# Reshaping a minibinder's interface with a bacterial cupin

The target is a bacterial Cupin 2 conserved barrel domain-containing protein: MSESRTSKYVVTELKMPESKQKIDDEYSKFAKRVLWMDDKVVEGAFHMNVAWYLKATASTMENVPHVHDSDEIIGFFSSDPADPWNLGGEVEIWLEDEKHVIDRSAMIFVPAGMWHCPLIITRVDRPIFHFTTVTGGKYNKAE

The starting design is a 63-residue minibinder: MSEKVKEKLQMYSDFYDKVEKRLSDPNTPDKQAEFSKKMLKVLAERMVLTLENGGDVDDLLEV

The predicted pose of the binder on its target:
């Protein structure tokens, strides 16, 4: 029995870079990764990572200010379809030197070259669905 | 110093200067000035760490 010609494009298992696997125990303290897409998972794909945020983090985050060479969209969404606009929590993110406090379902467009972060998860009353996508084939910070 | 480290330091320095210029505006609201000062402190710390470690830092979030 031959495999489907297009089954390779359907990703239902978490496959992520070894460097991220090594730190997944720390990530798992506050979040649960669901899926990871990049050009190593499916040739030619642009990057997207998807997770649930489950707990608030300490006020100090390890995510430092940075830029990307590609455009980025960062999403945070309510897990309650009966209350889709209220995030059920709160995150803070710097875009350049401006702090944004977000407690609604949101998408943030970060153009290539725009400094952003830290990101701090300040409240989680219920799970927050999160994704980040960049138009490049890998998640990279510009160096 | 490596070229990679020089480039990273230049990026931090350019952003630092941009924030410092915005902070120097006397019409900057107090709350925004507070945020800008926090970012300057973060960037200064990043530049020191970049010099010490070549800029490698493990981040938990891919954002």
């Amino acid at each position: 029995m031959s495999e489907s010609r297009t089954s390779k494009y359907v990703v239902t298992e978490l496959k992520m870079p070894e460097s991220k696997q090594k730190i997944d125990d720390e990530y798992s303290k506050f979040a649960k990764r669901v899926l990871w897409m990049d050009d190593k998972v499916v040739e030619g794909a642009f990057h997207m990572n998807v997770a649930w945020y489950l707990k608030a983090t300490a006020s100090t985050m390890e995510n430092v200010p940075h830029v990307h060479d590609s455009d980025e969209i960062i999403g945070f969404f309510s897990s309650d379809p009966a209350d889709p606009w209220n995030l059920g929590g709160e995150v803070e993110i710097w875009l350049e030197d401006e702090k944004h406090v977000i407690d609604r379902s949101a998408m943030i467009f970060v153009p290539a070259g725009m400094w952003h972060c830290p990101l701090i998860i300040t409240r989680v009353d219920r799970p927050i669905f999160h994704f980040t996508t960049v138009t490049g084939g890998k998640y990279n910070k510009a160096e | 110093m490596s070229e990679k480290v020089k480039e990273k330091l230049q990026m931090y320095s350019d952003f630092y200067d941009k924030v410092e210029k915005r902070l120097s505006d006397p019409n900057t609201p107090d709350k925004q000035a507070e945020f800008s000062k926090k970012m300057l402190k973060v960037l200064a710390e990043r530049m020191v760490l970049t010099l010490e470690n070549g800029g490698d830092v493990d981040d938990l979030l891919e954002v």

Every structure and binding outcome here comes from prediction, and none has been measured.

The binder meets its site with two helices and a C-terminal tail. Helix 1 lies against target Glu96, Asp97 and Trp115, while helix 2 crosses Val64, Pro65, Trp94 and Lys99. The tail runs past target Ile23 and Phe30 to end beside His66, His68 and His116. Each trial makes substitutions in the incumbent, the best design so far, and is judged against it.

## Trial 1: Val63→His

Incorporating Val63→His is predicted to reduce affinity sharply. Binder Val63 rests against target Ile74, Cys117 and Leu119, while its backbone hydrogen-bonds to His66, His68, His116 and Tyr139. With histidine, no reliable binding pose emerges. A larger, polar ring probably fits this hydrophobic spot poorly. The starting design stays.

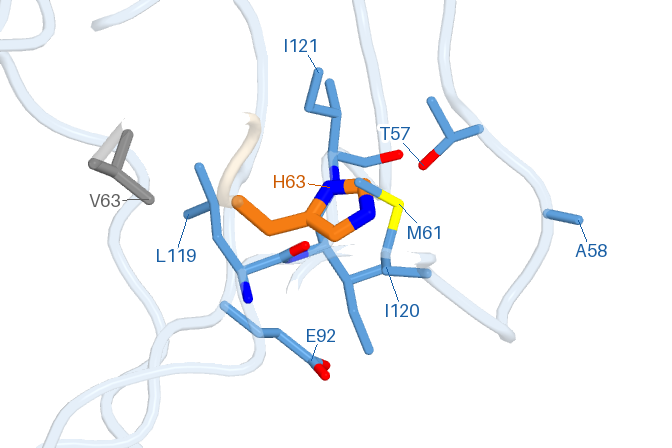
Val63→His overlaid on the earlier pose, with the old side chain gray, the new one orange, and target residues including Met61, Leu119 and Ile121 blue. Throughout, dashed lines are the polar contacts of just the one model drawn; a bond that most other predictions lack is treated as absent in the text.

## Trial 2: Lys18→Arg + Ser36→Arg

The predicted effect of Lys18→Arg + Ser36→Arg is that binding gets weaker. Binder Arg18 keeps the salt bridge to target Glu96, and Arg36 replaces a hydrogen bond to target Asp97 with a salt bridge. However, binder Arg22 loses its bridge to Glu96, and binder Met11 leaves target Ala142. The bulky arginines may crowd an acidic patch that already has partners. Neither is kept.

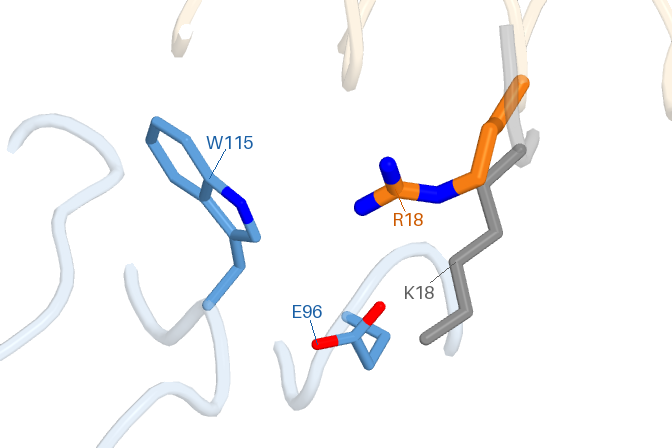
Lys18→Arg beside target Glu96 and Trp115.

## Trial 3: Val19→Arg + Phe35→Leu

Applied to the incumbent, Val19→Arg + Phe35→Leu strongly disfavors modelled binding. Binder Val19 normally touches target Asp97, and Phe35 leans on target Lys99. The variant cannot be placed with confidence, so there are no new contacts to show which substitution does the damage. The pair is dropped.

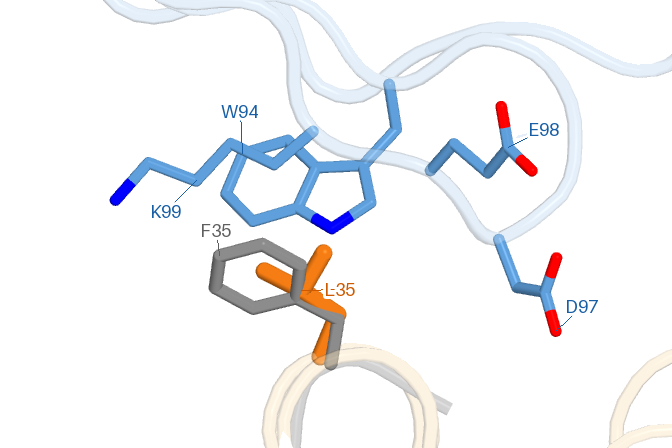
Phe35→Leu among target Trp94, Asp97, Glu98 and Lys99.

## Trial 4: Leu60→Lys

Incorporating Leu60→Lys is expected to cut affinity severely. Binder Leu60 nestles against target Ile23, Glu26, Phe30 and Glu62, whereas the lysine variant has no convincing pose. Despite the nearby glutamates, I suspect that putting a charge against Ile23 and Phe30 costs too much. Leucine stays.

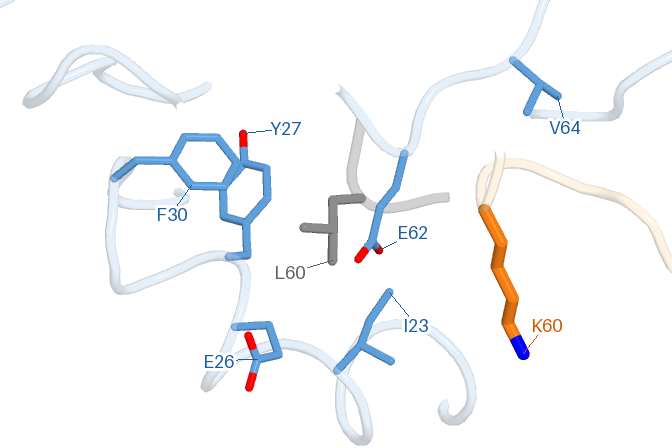
Leu60→Lys overlaid on the earlier pose, near target Ile23, Glu26, Phe30 and Glu62.

## Trial 5: Val19→Ala + Met39→Gln

The expected effect of Val19→Ala + Met39→Gln is much weaker binding. In the incumbent, binder Val19 and Met39 meet target Asp97, and Met39 also lies against target Pro65 and Trp94. The variant's placement is uncertain. A polar amide may suit those rings poorly, though the smaller residue at 19 could contribute. Neither is retained.

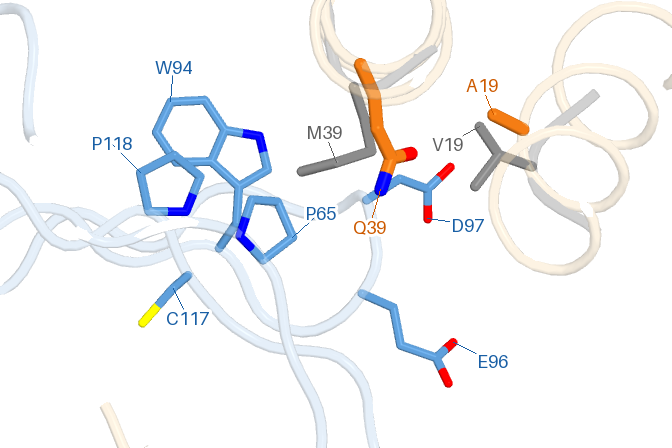
Met39→Gln and Val19→Ala overlaid on the earlier pose, with target Pro65, Trp94 and Asp97.

## Trial 6: Phe15→His + Glu62→Tyr

Applied to the incumbent, Phe15→His + Glu62→Tyr is predicted to disfavor binding heavily. Binder Phe15 contacts target Glu96 and Trp115, while binder Glu62 pairs with target Lys20 and Arg33 and rests against Trp36 and Tyr139. No dependable complex results. Added polarity at 15 or a rigid ring at 62 could be responsible, and both are discarded.

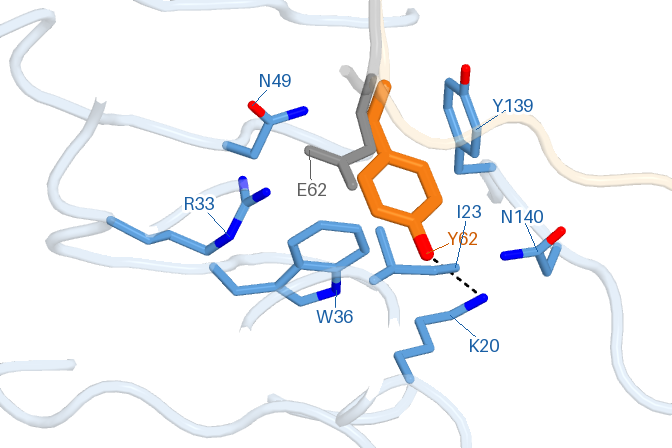
Binder Glu62→Tyr with target Lys20, Arg33, Trp36 and Tyr139.

## Trial 7: Phe15→Ile + Leu60→His

Incorporating Phe15→Ile + Leu60→His greatly reduces computed affinity. It removes the aromatic ring beside target Trp115 and puts a polar one where leucine met target Ile23 and Phe30. Poorer hydrophobic packing at either site is plausible, but there is no trustworthy pose to inspect. The incumbent stands.

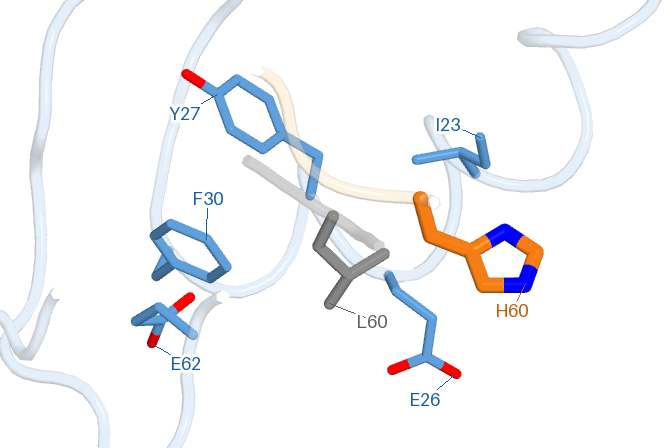
Leu60→His near target Ile23, Glu26, Tyr27 and Phe30.

## Trial 8: Met39→Glu + Arg46→Met

The modelled effect of Met39→Glu + Arg46→Met is that binding gets far weaker. Binder Arg46 ordinarily lies along target Val64, and Met39 sits among target Pro65, Trp94 and Asp97. The variant finds no clear binding mode and is dropped. Glutamate would bring charge onto nonpolar rings and close to another acid, a plausible penalty that this pair does not isolate.

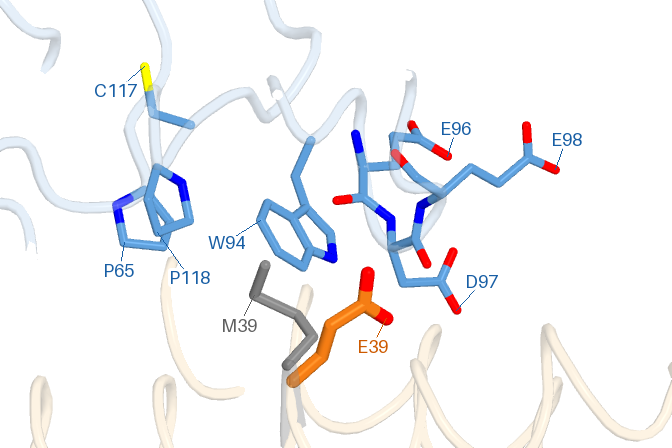
Met39→Glu overlaid on the earlier pose, among target Pro65, Trp94 and Asp97.

## Trial 9: Phe35→Asp

Applied to the incumbent, Phe35→Asp favors predicted binding. Phenylalanine simply leaned on target Lys99. Aspartate keeps that contact, hydrogen-bonds to the Lys99 backbone and touches target Trp94, while binder Val42 now reaches target Pro118. A small hydrogen-bond acceptor seems to seat helix 2 better than a large ring does. This variant becomes the incumbent.

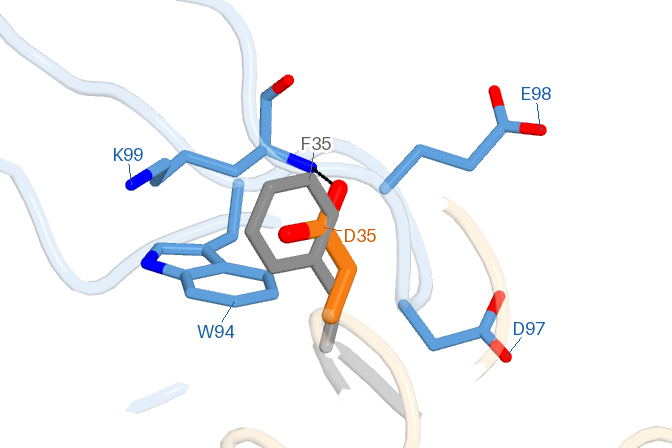
Phe35→Asp with target Trp94, Asp97, Glu98 and Lys99.

## Trial 10: Lys18→Val + Val19→Thr

Incorporating Lys18→Val + Val19→Thr is predicted to leave affinity about the same. Binder position 18 gives up its salt bridge to target Glu96, while Thr19 meets target Asp97 as the similarly shaped valine did. Packing also lapses between binder Arg22 and Asp97, and between binder Leu60 and target Glu62. The Lys18 bridge looks dispensable, but the pair is not adopted.

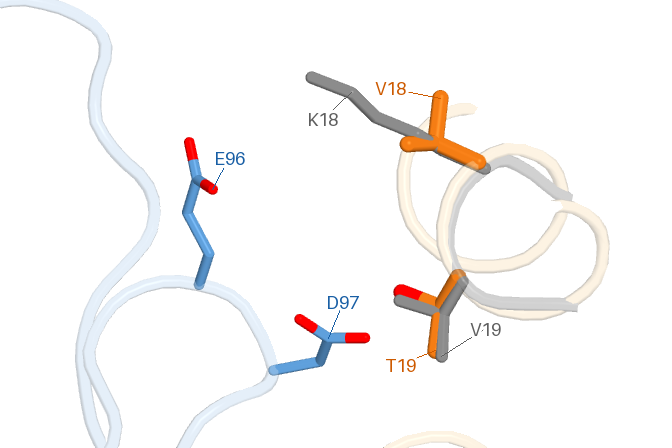
Val19→Thr and Lys18→Val opposite target Glu96 and Asp97.

## Trial 11: Gln32→Val + Arg46→Lys

The computed effect of Gln32→Val + Arg46→Lys is weaker binding. In this incumbent, binder Gln32 only grazes target Glu98, and valine makes no lasting contact. Binder Lys46 touches target Val64 just as arginine did. These contacts do not explain the loss, and the incumbent is unchanged.

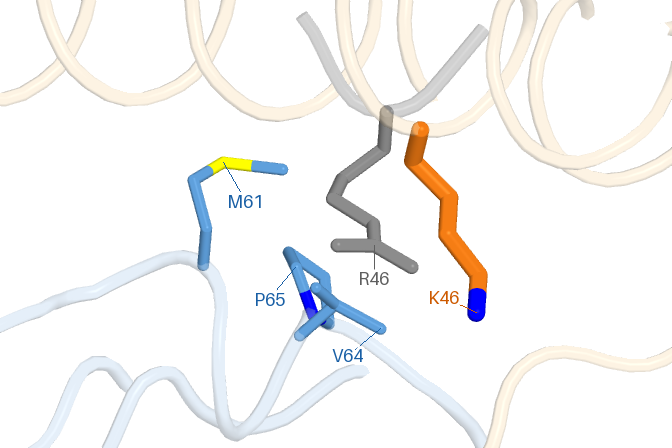
Arg46→Lys beside target Met61, Val64 and Pro65.

## Trial 12: Lys38→Glu + Asp58→Glu

Applied to the incumbent, Lys38→Glu + Asp58→Glu is expected to favor binding. Binder Lys38 held a positive charge close to target Lys99. Glutamate forms a salt bridge there and preserves the packing against target Trp94. Binder position 58 merely shifts from brushing target Ile23 to brushing target Glu62, and binder Asp59 loses touch with target Asn63. The charge reversal is the likelier cause, though it is not tested alone. Both substitutions are carried forward.

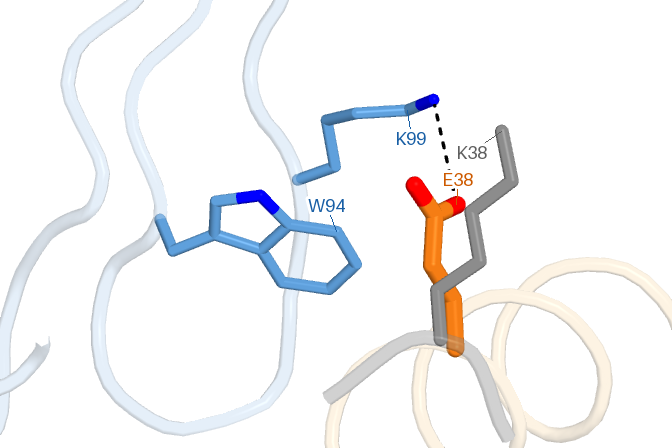
Lys38→Glu with target Trp94 and Lys99.

## Trial 13: Phe15→Leu + Leu61→Gln

Incorporating Phe15→Leu + Leu61→Gln lowers predicted affinity. Binder Leu15 keeps target Trp115 but loses Glu96, and Trp115 exchanges binder Met11 and Tyr12 for Val19 and Met39. In the tail, Gln61 gains hydrogen bonds to target Tyr53 and Asn63 but gives up Leu119. The new polar contacts apparently cannot offset disturbed packing at one or both sites. Neither substitution stays.

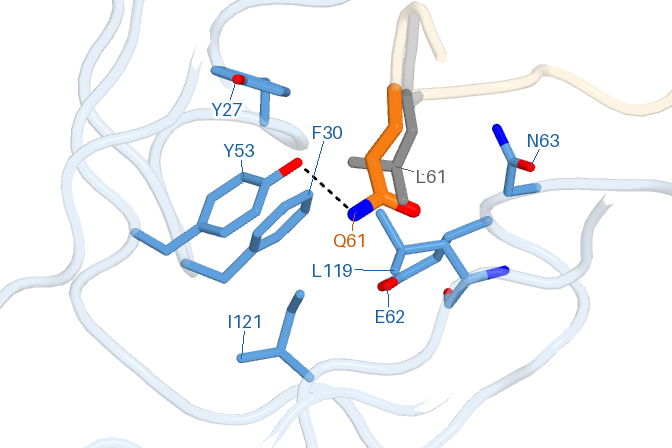
Leu61→Gln among target Phe30, Tyr53, Asn63 and Leu119.

## Trial 14: Glu62→Met

The expected effect of binder Glu62→Met is that binding gets neither appreciably stronger nor weaker. The salt bridges to target Lys20 and Arg33 disappear, as does a backbone hydrogen bond to Thr132. Methionine instead lies against target Lys20, Ile23, Arg33, Trp36 and Tyr139, suggesting that broader packing can stand in for charge pairing. The incumbent keeps glutamate.

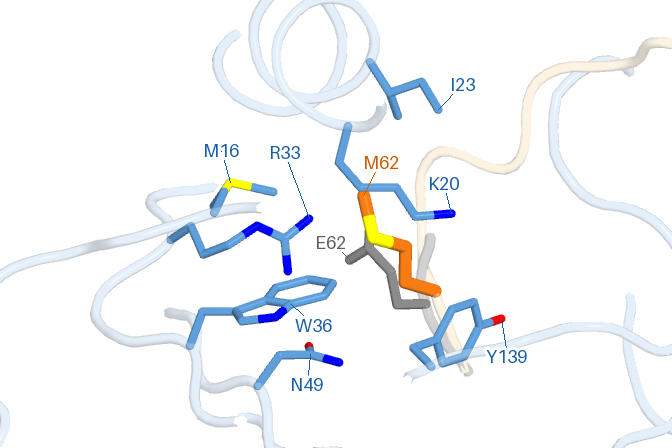
Binder Glu62→Met with target Lys20, Ile23, Arg33, Trp36 and Tyr139.

## Trial 15: Glu58→Gln

Applied to the incumbent, Glu58→Gln is essentially neutral for modelled binding. The side chain stays peripheral, skimming target Ile23 and Met61 instead of target Glu62. Binder Leu61 gains a backbone hydrogen bond with that glutamate, and binder Asp59 shifts its packing from target Lys141 to Asn63. Charge at 58 appears to matter little, and Glu58 remains.

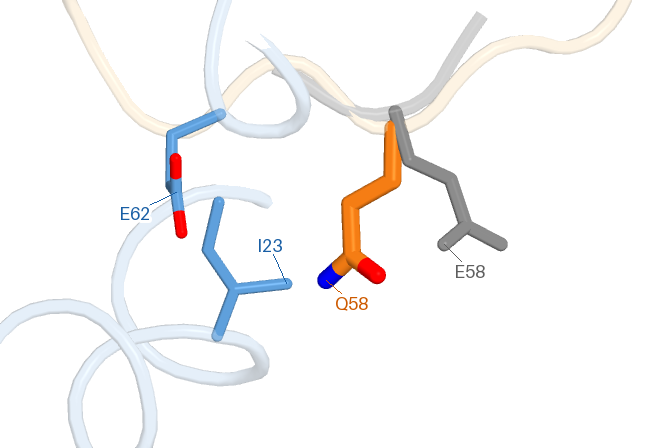
Glu58→Gln near target Ile23 and Glu62.

## Trial 16: Val42→Ile + Leu49→Ala

Incorporating Val42→Ile + Leu49→Ala is predicted to boost affinity. Binder Ile42 keeps target Pro65 and Pro118 and also reaches Trp94, while position 49 has no persistent target contact before or after. Elsewhere, binder Lys8 gains a salt bridge to target Glu143 and binder Leu61 meets target Tyr53. Isoleucine's extra carbon plausibly fills a hydrophobic gap, though Ala49 could help indirectly. The pair enters the incumbent.

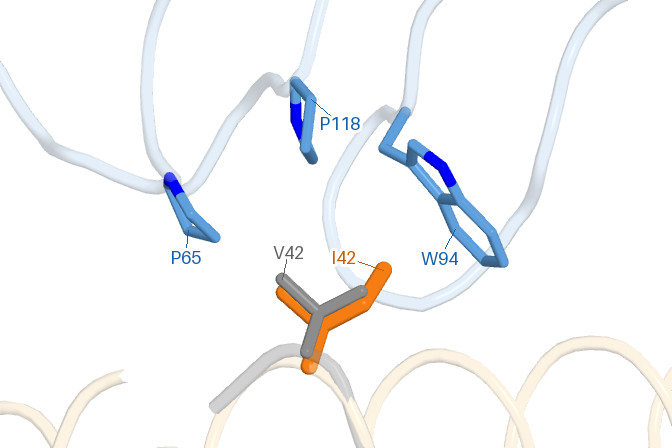
Val42→Ile against target Pro65, Trp94 and Pro118.

## Trial 17: Lys8→Phe + Leu60→Phe

The predicted effect of Lys8→Phe + Leu60→Phe is that binding stays about as strong. Binder position 8 loses its bridge to target Glu143, Phe60 retains only target Ile23, and binder Leu61 leaves target Phe30 and Tyr53. The contacts do not explain why this costs so little, although position 60 does remain hydrophobic. The pair is not kept.

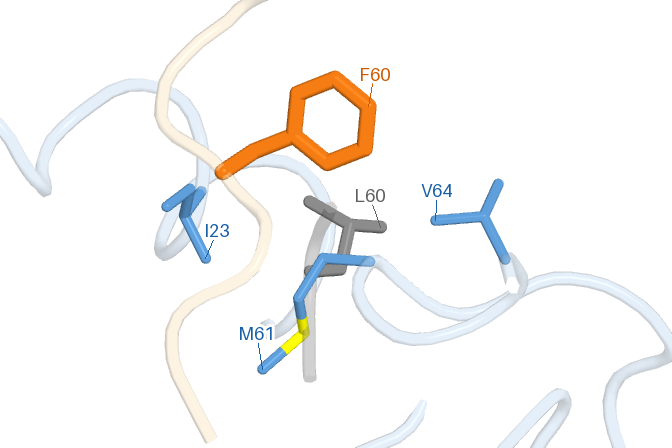
Leu60→Phe with the old binder overlaid on the new pose, near target Ile23, Met61 and Val64.

## The resulting design

The best design carries Phe35→Asp + Lys38→Glu + Val42→Ile + Leu49→Ala + Asp58→Glu. Its interface is confidently modelled, and it is predicted to bind far better than the starting design.

Its sequence is: MSEKVKEKLQMYSDFYDKVEKRLSDPNTPDKQAEDSKEMLKILAERMVATLENGGDVEDLLEV

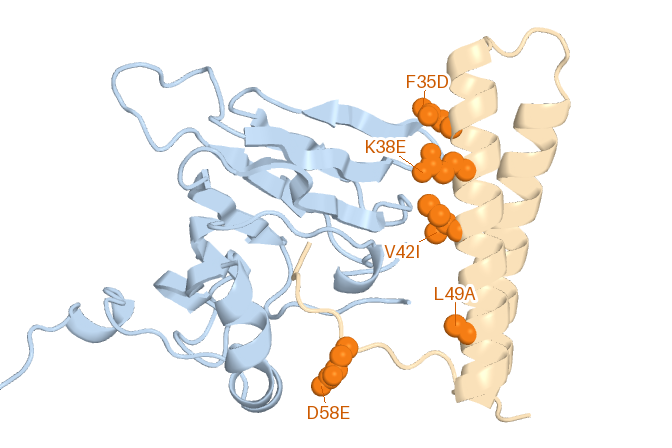
The final complex, with the target pale blue, the binder pale orange and the side chains that differ from the start as orange spheres.

## What this target wants from a binder

In the binder's tail, the predictions favor a compact hydrophobic residue at 63, with its backbone presented to the target's histidines, and a nonpolar one at 60, either leucine or phenylalanine. Histidine at 63 and lysine at 60 are the clearest things to avoid. Leucine looks preferable at 61, although it was never changed alone. Position 62 accepts a flexible glutamate or methionine, while 58 tolerates losing its charge.

On helix 2, the predictions favor aspartate at 35 and glutamate at 38 facing target Lys99, with methionine at 39 and isoleucine at 42 against target Pro65 and Trp94. On helix 1, they favor keeping Phe15 beside target Trp115, while Lys18 appears optional. Of these helical preferences, only Asp35 is isolated by a single substitution. With that caution, avoid polar residues at binder position 39, a positive charge at 38, and extra arginines crowded around target Glu96 and Asp97.